Side-chain changes in a nanobody against replication factor A protein 3

The target was replication factor A protein 3 from Oomycota.

Target sequence: MDFSGAPTSNATSPRVNKKTMGAYVGHTVALVGAVESHTPTAVKLRTSDGGIVNVTPQPGTDYGSKVVEVIGRVTDSESIQEFKTTLFGDNFDLDVYDQFVQLAQSKYKHLFE

Starting nanobody, numbered sequentially rather than by an antibody scheme: EVQLVESGGGLVQPGGSLRLSCAASGFTLSSYFMSWVRQAPGKGLEWIGTIPPTGYIFYNPSLKSLVTISRDNSKNTLYLQMNSLRAEDTATYYCAAFRLPKSSGSKDFLDYWGQGTTVTVSS

Nothing was measured at the bench; all structures and effects on binding were computed predictions.

Round 1 put leucine in place of Phe98 and tryptophan in place of Asp111, both in the binder's CDR3, and the design ranked far worse than its parent, the starting nanobody. Phe98 had packed against target Leu103 and Tyr108, and Asp111 had hydrogen-bonded to that tyrosine. The variant could not be placed reliably, and neither change could be singled out.

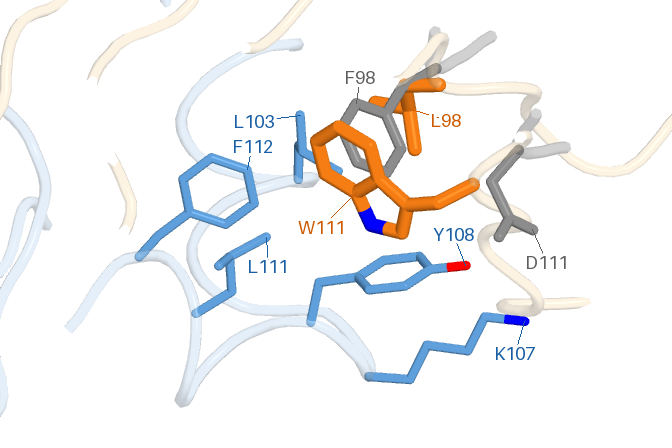
Leucine in place of Phe98 and tryptophan in place of Asp111, overlaid on the parent's pose, with old side chains gray, new ones orange and target residues, including Leu103 and Tyr108, blue. Only one of the repeated predictions is pictured each time, with dashes for its possible hydrogen bonds; the discussion ignores those that don't recur across predictions.

With tyrosine in place of Phe58 in CDR2, round 2 ranked lower. The phenylalanine had lain among target Arg15, Phe92, Tyr97 and Phe100. An added hydroxyl may be hard to accommodate in such largely aromatic surroundings, though no dependable pose emerged to show this.

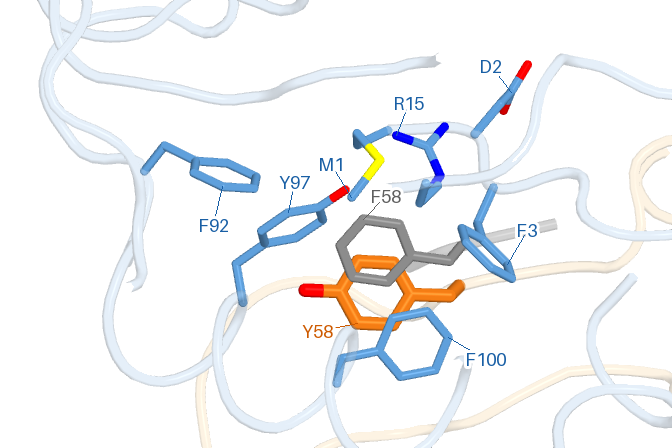
Tyrosine in place of Phe58, near target Arg15, Phe92, Tyr97 and Phe100.

Round 3 tried leucine in place of binder Phe98 alone, and the modelled interaction got weaker. The variant's position was uncertain, but leucine plausibly covered target Leu103 and Tyr108 less well than a broad ring.

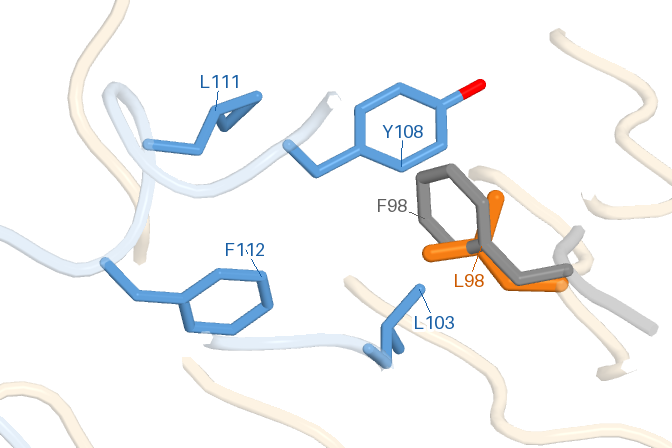
Leucine in place of Phe98, beside target Leu103, Tyr108, Leu111 and Phe112.

Tyrosine in place of Pro52 in CDR2 ranked worse in round 4. Proline had rested on target Val96, in a helix. Without a trustworthy pose, the contacts could not explain the loss.

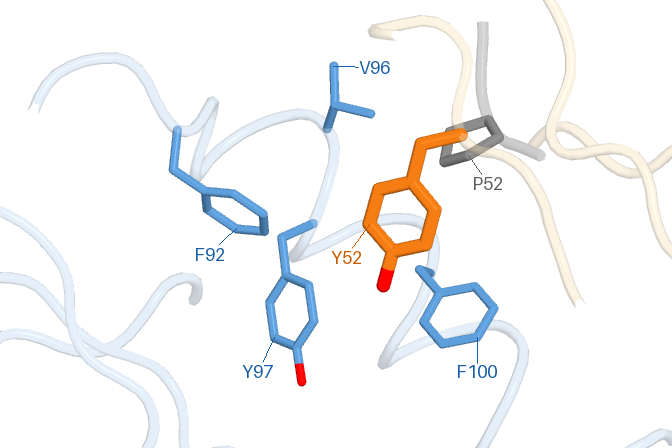
Tyrosine in place of Pro52, with target Phe92, Val96, Tyr97 and Phe100.

Round 5 combined methionine in place of Tyr56 in CDR2 with leucine in place of Asp111 in CDR3, and ranked far better. Methionine gave up a hydrogen bond to the backbone of target Phe88 but still packed against that residue and target Phe92. Leucine lost the hydrogen bond to target Tyr108, stayed against its ring and also reached target Leu111.

The binder shifted, bringing its Phe33, Trp47 and Thr50 against target Leu103, Thr12 and Phe112, respectively, while its Val37 left target Leu111. Removing a charge from a hydrophobic surface may have helped, but the two contributions could not be separated. Both changes passed into the new parent.

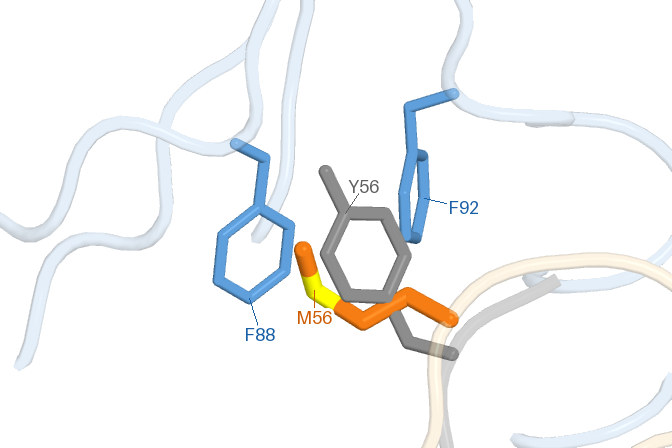
Methionine in place of Tyr56, beside target Phe88 and Phe92.

In round 6, tyrosine in place of Thr54 in CDR2 and methionine in place of Leu110 in CDR3 weakened the modelled interaction. Tyrosine kept threonine's hydrogen bond to target Asp93 and added packing there and on target Val96, while binder residue 110 still only grazed target Tyr108. Binder Phe58 lost target Phe88, which may have offset the added contact.

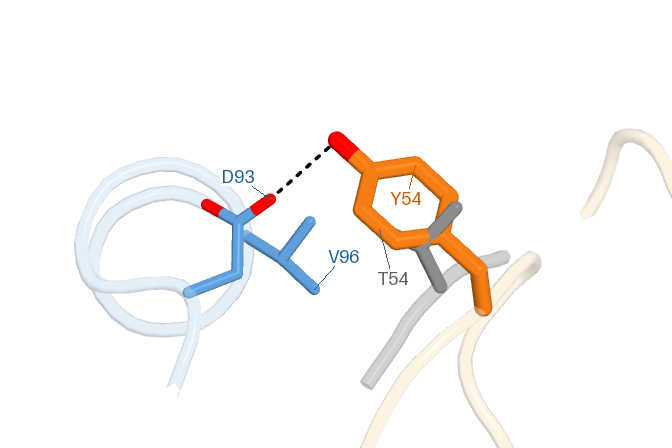
Tyrosine in place of Thr54, near target Asp93 and Val96.

Methionine in place of the binder's Leu111 ranked lower in round 7. Both side chains met target Tyr108 and Leu111. Elsewhere, binder Trp47 and Pro52 gained packing while Thr50 and Phe58 lost some. The more flexible methionine may have cost more to hold still.

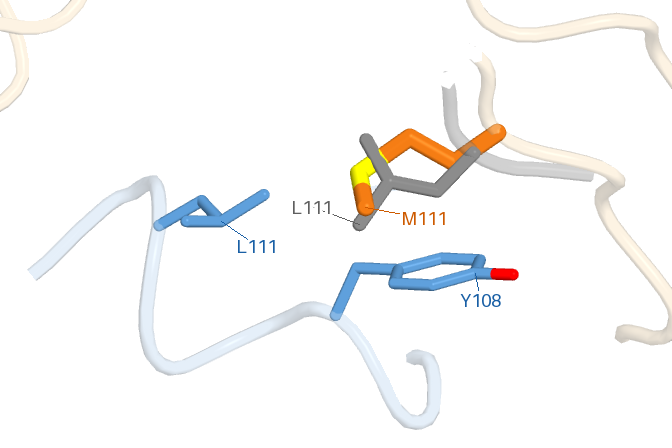
Methionine in place of binder Leu111, with target Tyr108 and Leu111.

Round 8 gave the binder aspartate in place of Thr54 and phenylalanine in place of Leu111, and the modelled interaction became far weaker. No reliable pose was found. Aspartate might have repelled target Asp93, threonine's former partner, or the ring might have crowded target Tyr108 and Leu111.

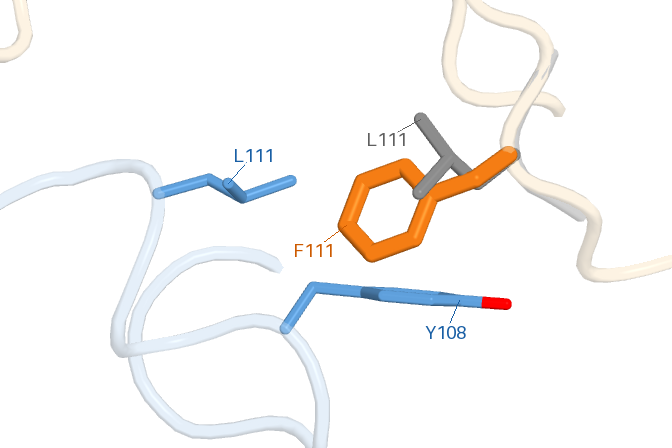
Phenylalanine in place of binder Leu111, overlaid on the parent's pose beside target Tyr108 and Leu111.

Asparagine in place of Ser31 in CDR1, with tyrosine in place of Met56 in CDR2, ranked worse in round 9. Neither residue at position 31 made a lasting contact, while tyrosine restored the backbone hydrogen bond to target Phe88. This suggested, without isolating the effect, that methionine suited target Phe88 and Phe92 better even without that bond.

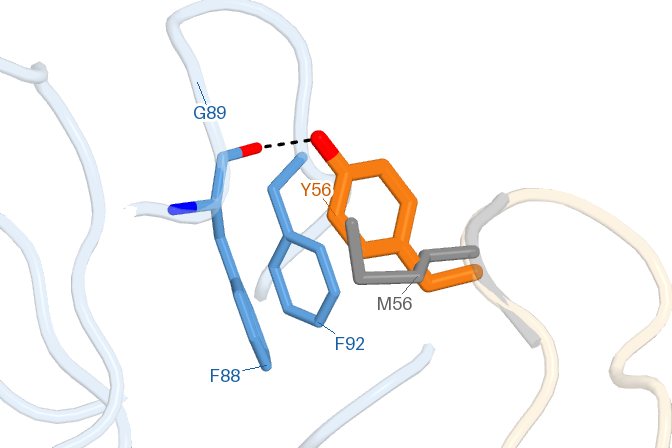
Tyrosine in place of Met56, near target Phe88, Gly89 and Phe92.

Round 10, with serine in place of Thr54 and leucine in place of Phe98 in the binder, ranked far lower. Serine lost the hydrogen bond to target Asp93 and merely brushed target Val96. Leucine kept target Leu103, Tyr108 and Phe112 but lost target Leu111, and binder Phe109 parted from target Gln102. The smaller side chains apparently loosened separate parts of the interface.

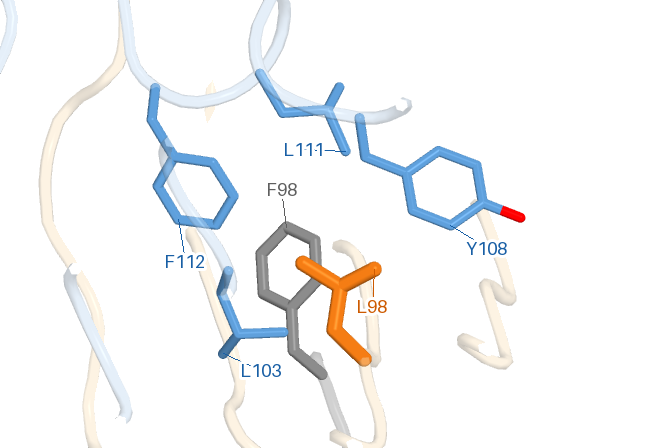
Leucine in place of Phe98, among target Leu103, Tyr108, Leu111 and Phe112.

In round 11, CDR2 received glutamate in place of Pro53 and histidine in place of Thr54, and the design ranked far worse. Proline had only skimmed target Val96, while threonine had bonded to target Asp93. The variant had no credible placement; losing proline's rigidity, adding an acid near Asp93 or disturbing the bond could each have contributed.

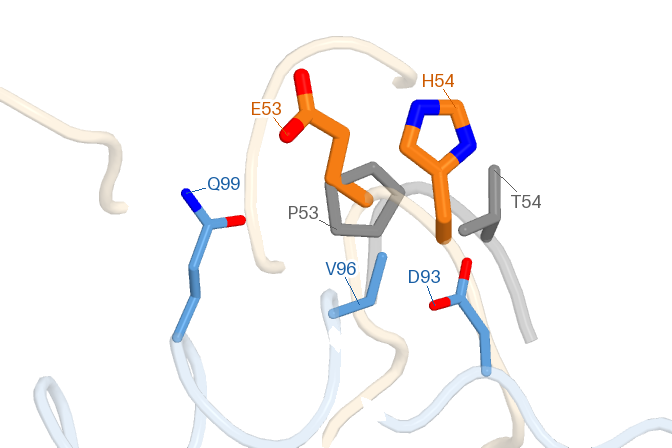
Glutamate in place of Pro53 and histidine in place of Thr54, overlaid on the parent's pose near target Asp93, Val96 and Gln99.

Glycine in place of Ser35 in CDR1 and isoleucine in place of Leu111 in CDR3 made the modelled interaction much weaker in round 12. Serine had hardly reached target Phe112, whereas leucine had lain against target Tyr108 and Leu111. With the pose unresolved, glycine's flexibility and isoleucine's branching near the backbone were both possible causes.

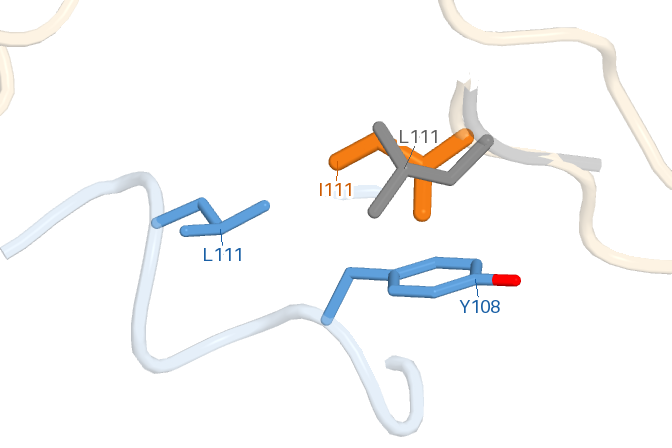
Isoleucine in place of binder Leu111, laid onto the parent's pose with target Tyr108 and Leu111.

Round 13 put leucine in place of binder Phe98 as the sole change to this parent, and it ranked lower. Leucine retained all the ring's partners, and binder Trp47 gained target Phe100, but binder Phe109 again lost target Gln102. Touching the same residues apparently did not mean fitting them equally well.

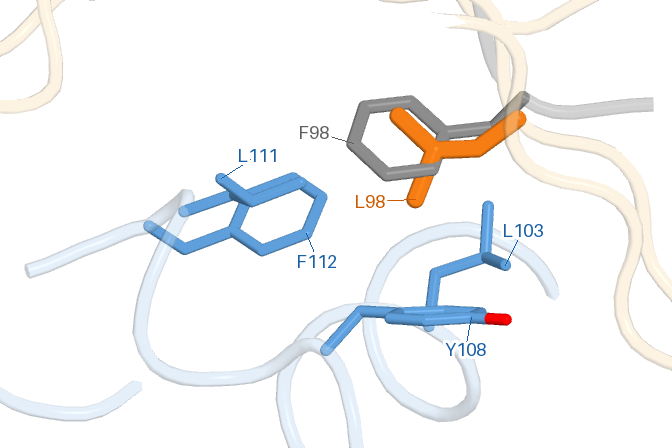
Leucine in place of Phe98, with target Leu103, Tyr108, Leu111 and Phe112.

With phenylalanine in place of Pro52 in CDR2, the modelled interaction got stronger in round 14. Where proline had only brushed target Val96, the ring packed against target Val96, Tyr97 and Phe100. Binder Thr54 exchanged its bond to target Asp93 for packing on Val96, and framework Asn60 met target Thr12, while binder Phe33 and Thr50 lost target Leu103 and Phe112, respectively.

Broader hydrophobic coverage of the helix probably outweighed those losses. Tyrosine's result in round 4 may therefore have reflected its hydroxyl, although the parent differed. Phe52 was carried forward.

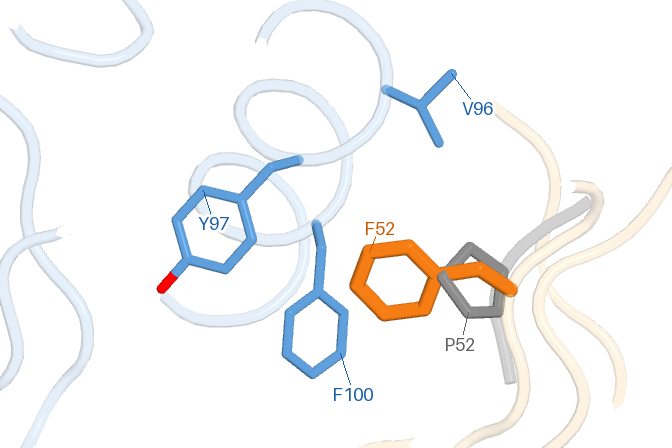
Phenylalanine in place of Pro52, beside target Val96, Tyr97 and Phe100.

Glutamine in place of Phe33 in CDR1 ranked far lower in round 15. The ring had covered target Val96, Gln99 and Phe100. A flexible polar side chain presumably could not supply that surface, and the variant found no convincing pose.

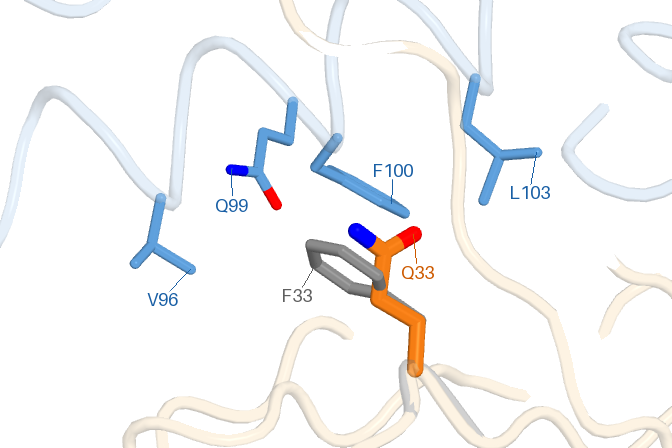
Glutamine in place of Phe33, overlaid on the parent's pose near target Val96, Gln99, Phe100 and Leu103.

Round 16 paired isoleucine in place of Thr54 in CDR2 with methionine in place of Phe109 in CDR3, and ranked far worse. Isoleucine kept contact with target Val96, although binder Phe33 lost it. Methionine held target Leu103 and Tyr108 but missed target Gln102 and Ser106. The ring's wider reach may have mattered, though its effect was not isolated.

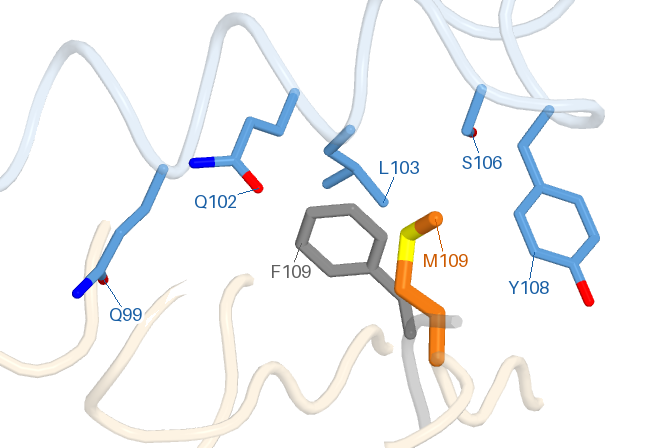
Methionine in place of Phe109, with target Gln102, Leu103, Ser106 and Tyr108.

In round 17, leucine in place of binder Phe33 greatly weakened the modelled interaction. Of the ring's partners, leucine kept only target Phe100; the pose moved, and binder Thr54 left target Val96. Together with the glutamine result, this implied a need for the ring's size and shape beyond hydrophobicity alone.

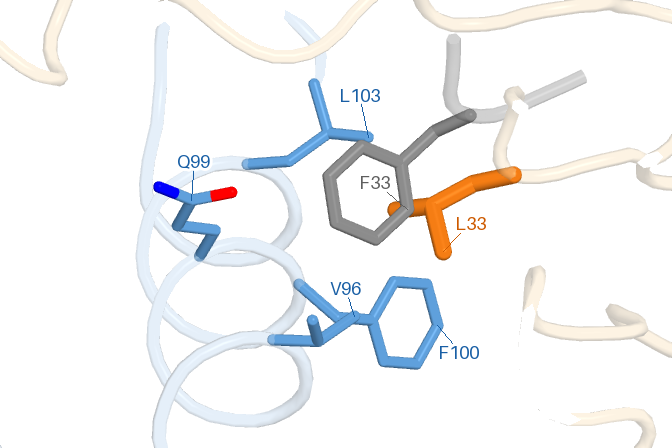
Leucine in place of Phe33, near target Val96, Gln99, Phe100 and Leu103.

Aspartate in place of Phe58 and leucine in place of Phe98 left the binder ranking far lower in round 18. Phe58 had packed against target Arg15, Phe88, Phe92 and Tyr97. Any attraction to the arginine probably could not repay burying a charge among rings, but the pose was uncertain, and leucine at position 98 had already been unfavorable alone.

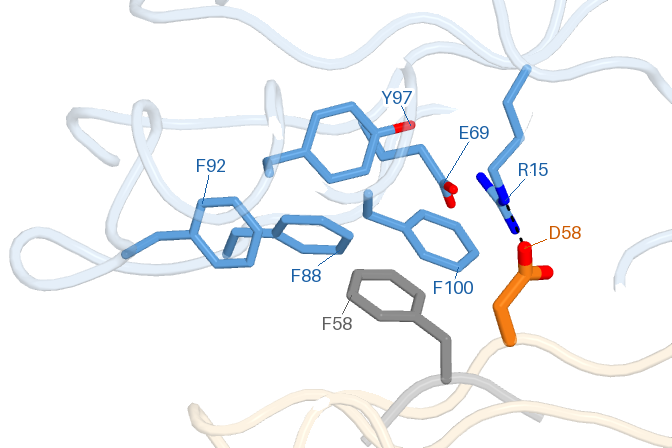
Aspartate in place of Phe58, with target Arg15, Glu69, Phe88, Phe92 and Tyr97.

Round 19 tested aspartate in place of binder Thr54 alone, and it ranked far worse. Packing on target Val96 gave way to a negative charge close to target Asp93. Repulsion was the likely cause, and renewed contact between binder Phe33 and target Leu103 did not compensate.

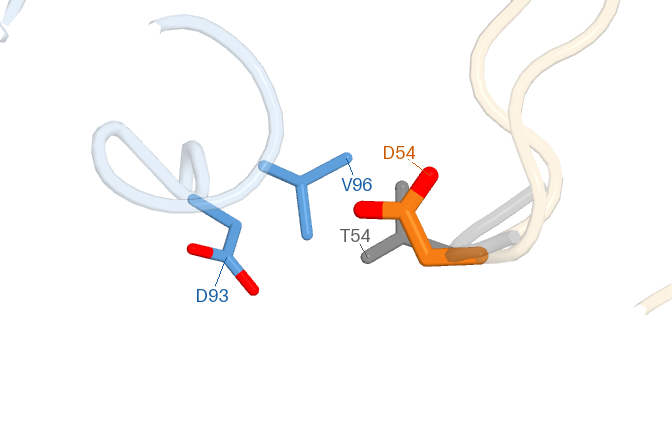
Aspartate in place of Thr54, beside target Asp93 and Val96.

The best design overall came from round 14. It carried Phe52, Met56 and Leu111, ranked far better than the starting nanobody and had a confidently predicted interface.

Its sequence: EVQLVESGGGLVQPGGSLRLSCAASGFTLSSYFMSWVRQAPGKGLEWIGTIFPTGMIFYNPSLKSLVTISRDNSKNTLYLQMNSLRAEDTATYYCAAFRLPKSSGSKDFLLYWGQGTTVTVSS

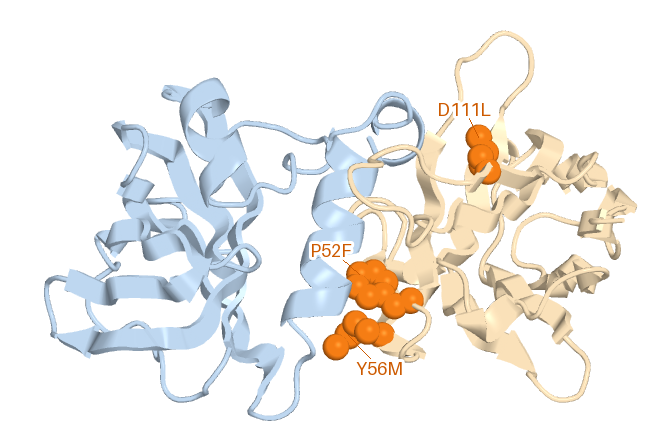
The final complex, with the target pale blue, the binder pale orange and its changed side chains, Phe52, Met56 and Leu111, as orange spheres.

Against this target, the predictions favored a closely fitted hydrophobic surface. Binder phenylalanines 33 and 52 covered the target helix around Val96 and Phe100, while binder Met56 and Phe58 met target Phe92. In CDR3, Phe98, Phe109 and Leu111 gathered around target Tyr108, with framework Trp47 and Trp113 against target Leu111. Good packing appeared to count for more than keeping hydrogen bonds.

On the binder, the predictions favored phenylalanine at 33, 52, 58 and 98, threonine at 54 and leucine at 111, and, on evidence from paired changes only, methionine at 56 and phenylalanine at 109. They argued against trading the rings for smaller or polar side chains, adding a ring hydroxyl at 52 or 58, and placing an acid at 54 beside target Asp93.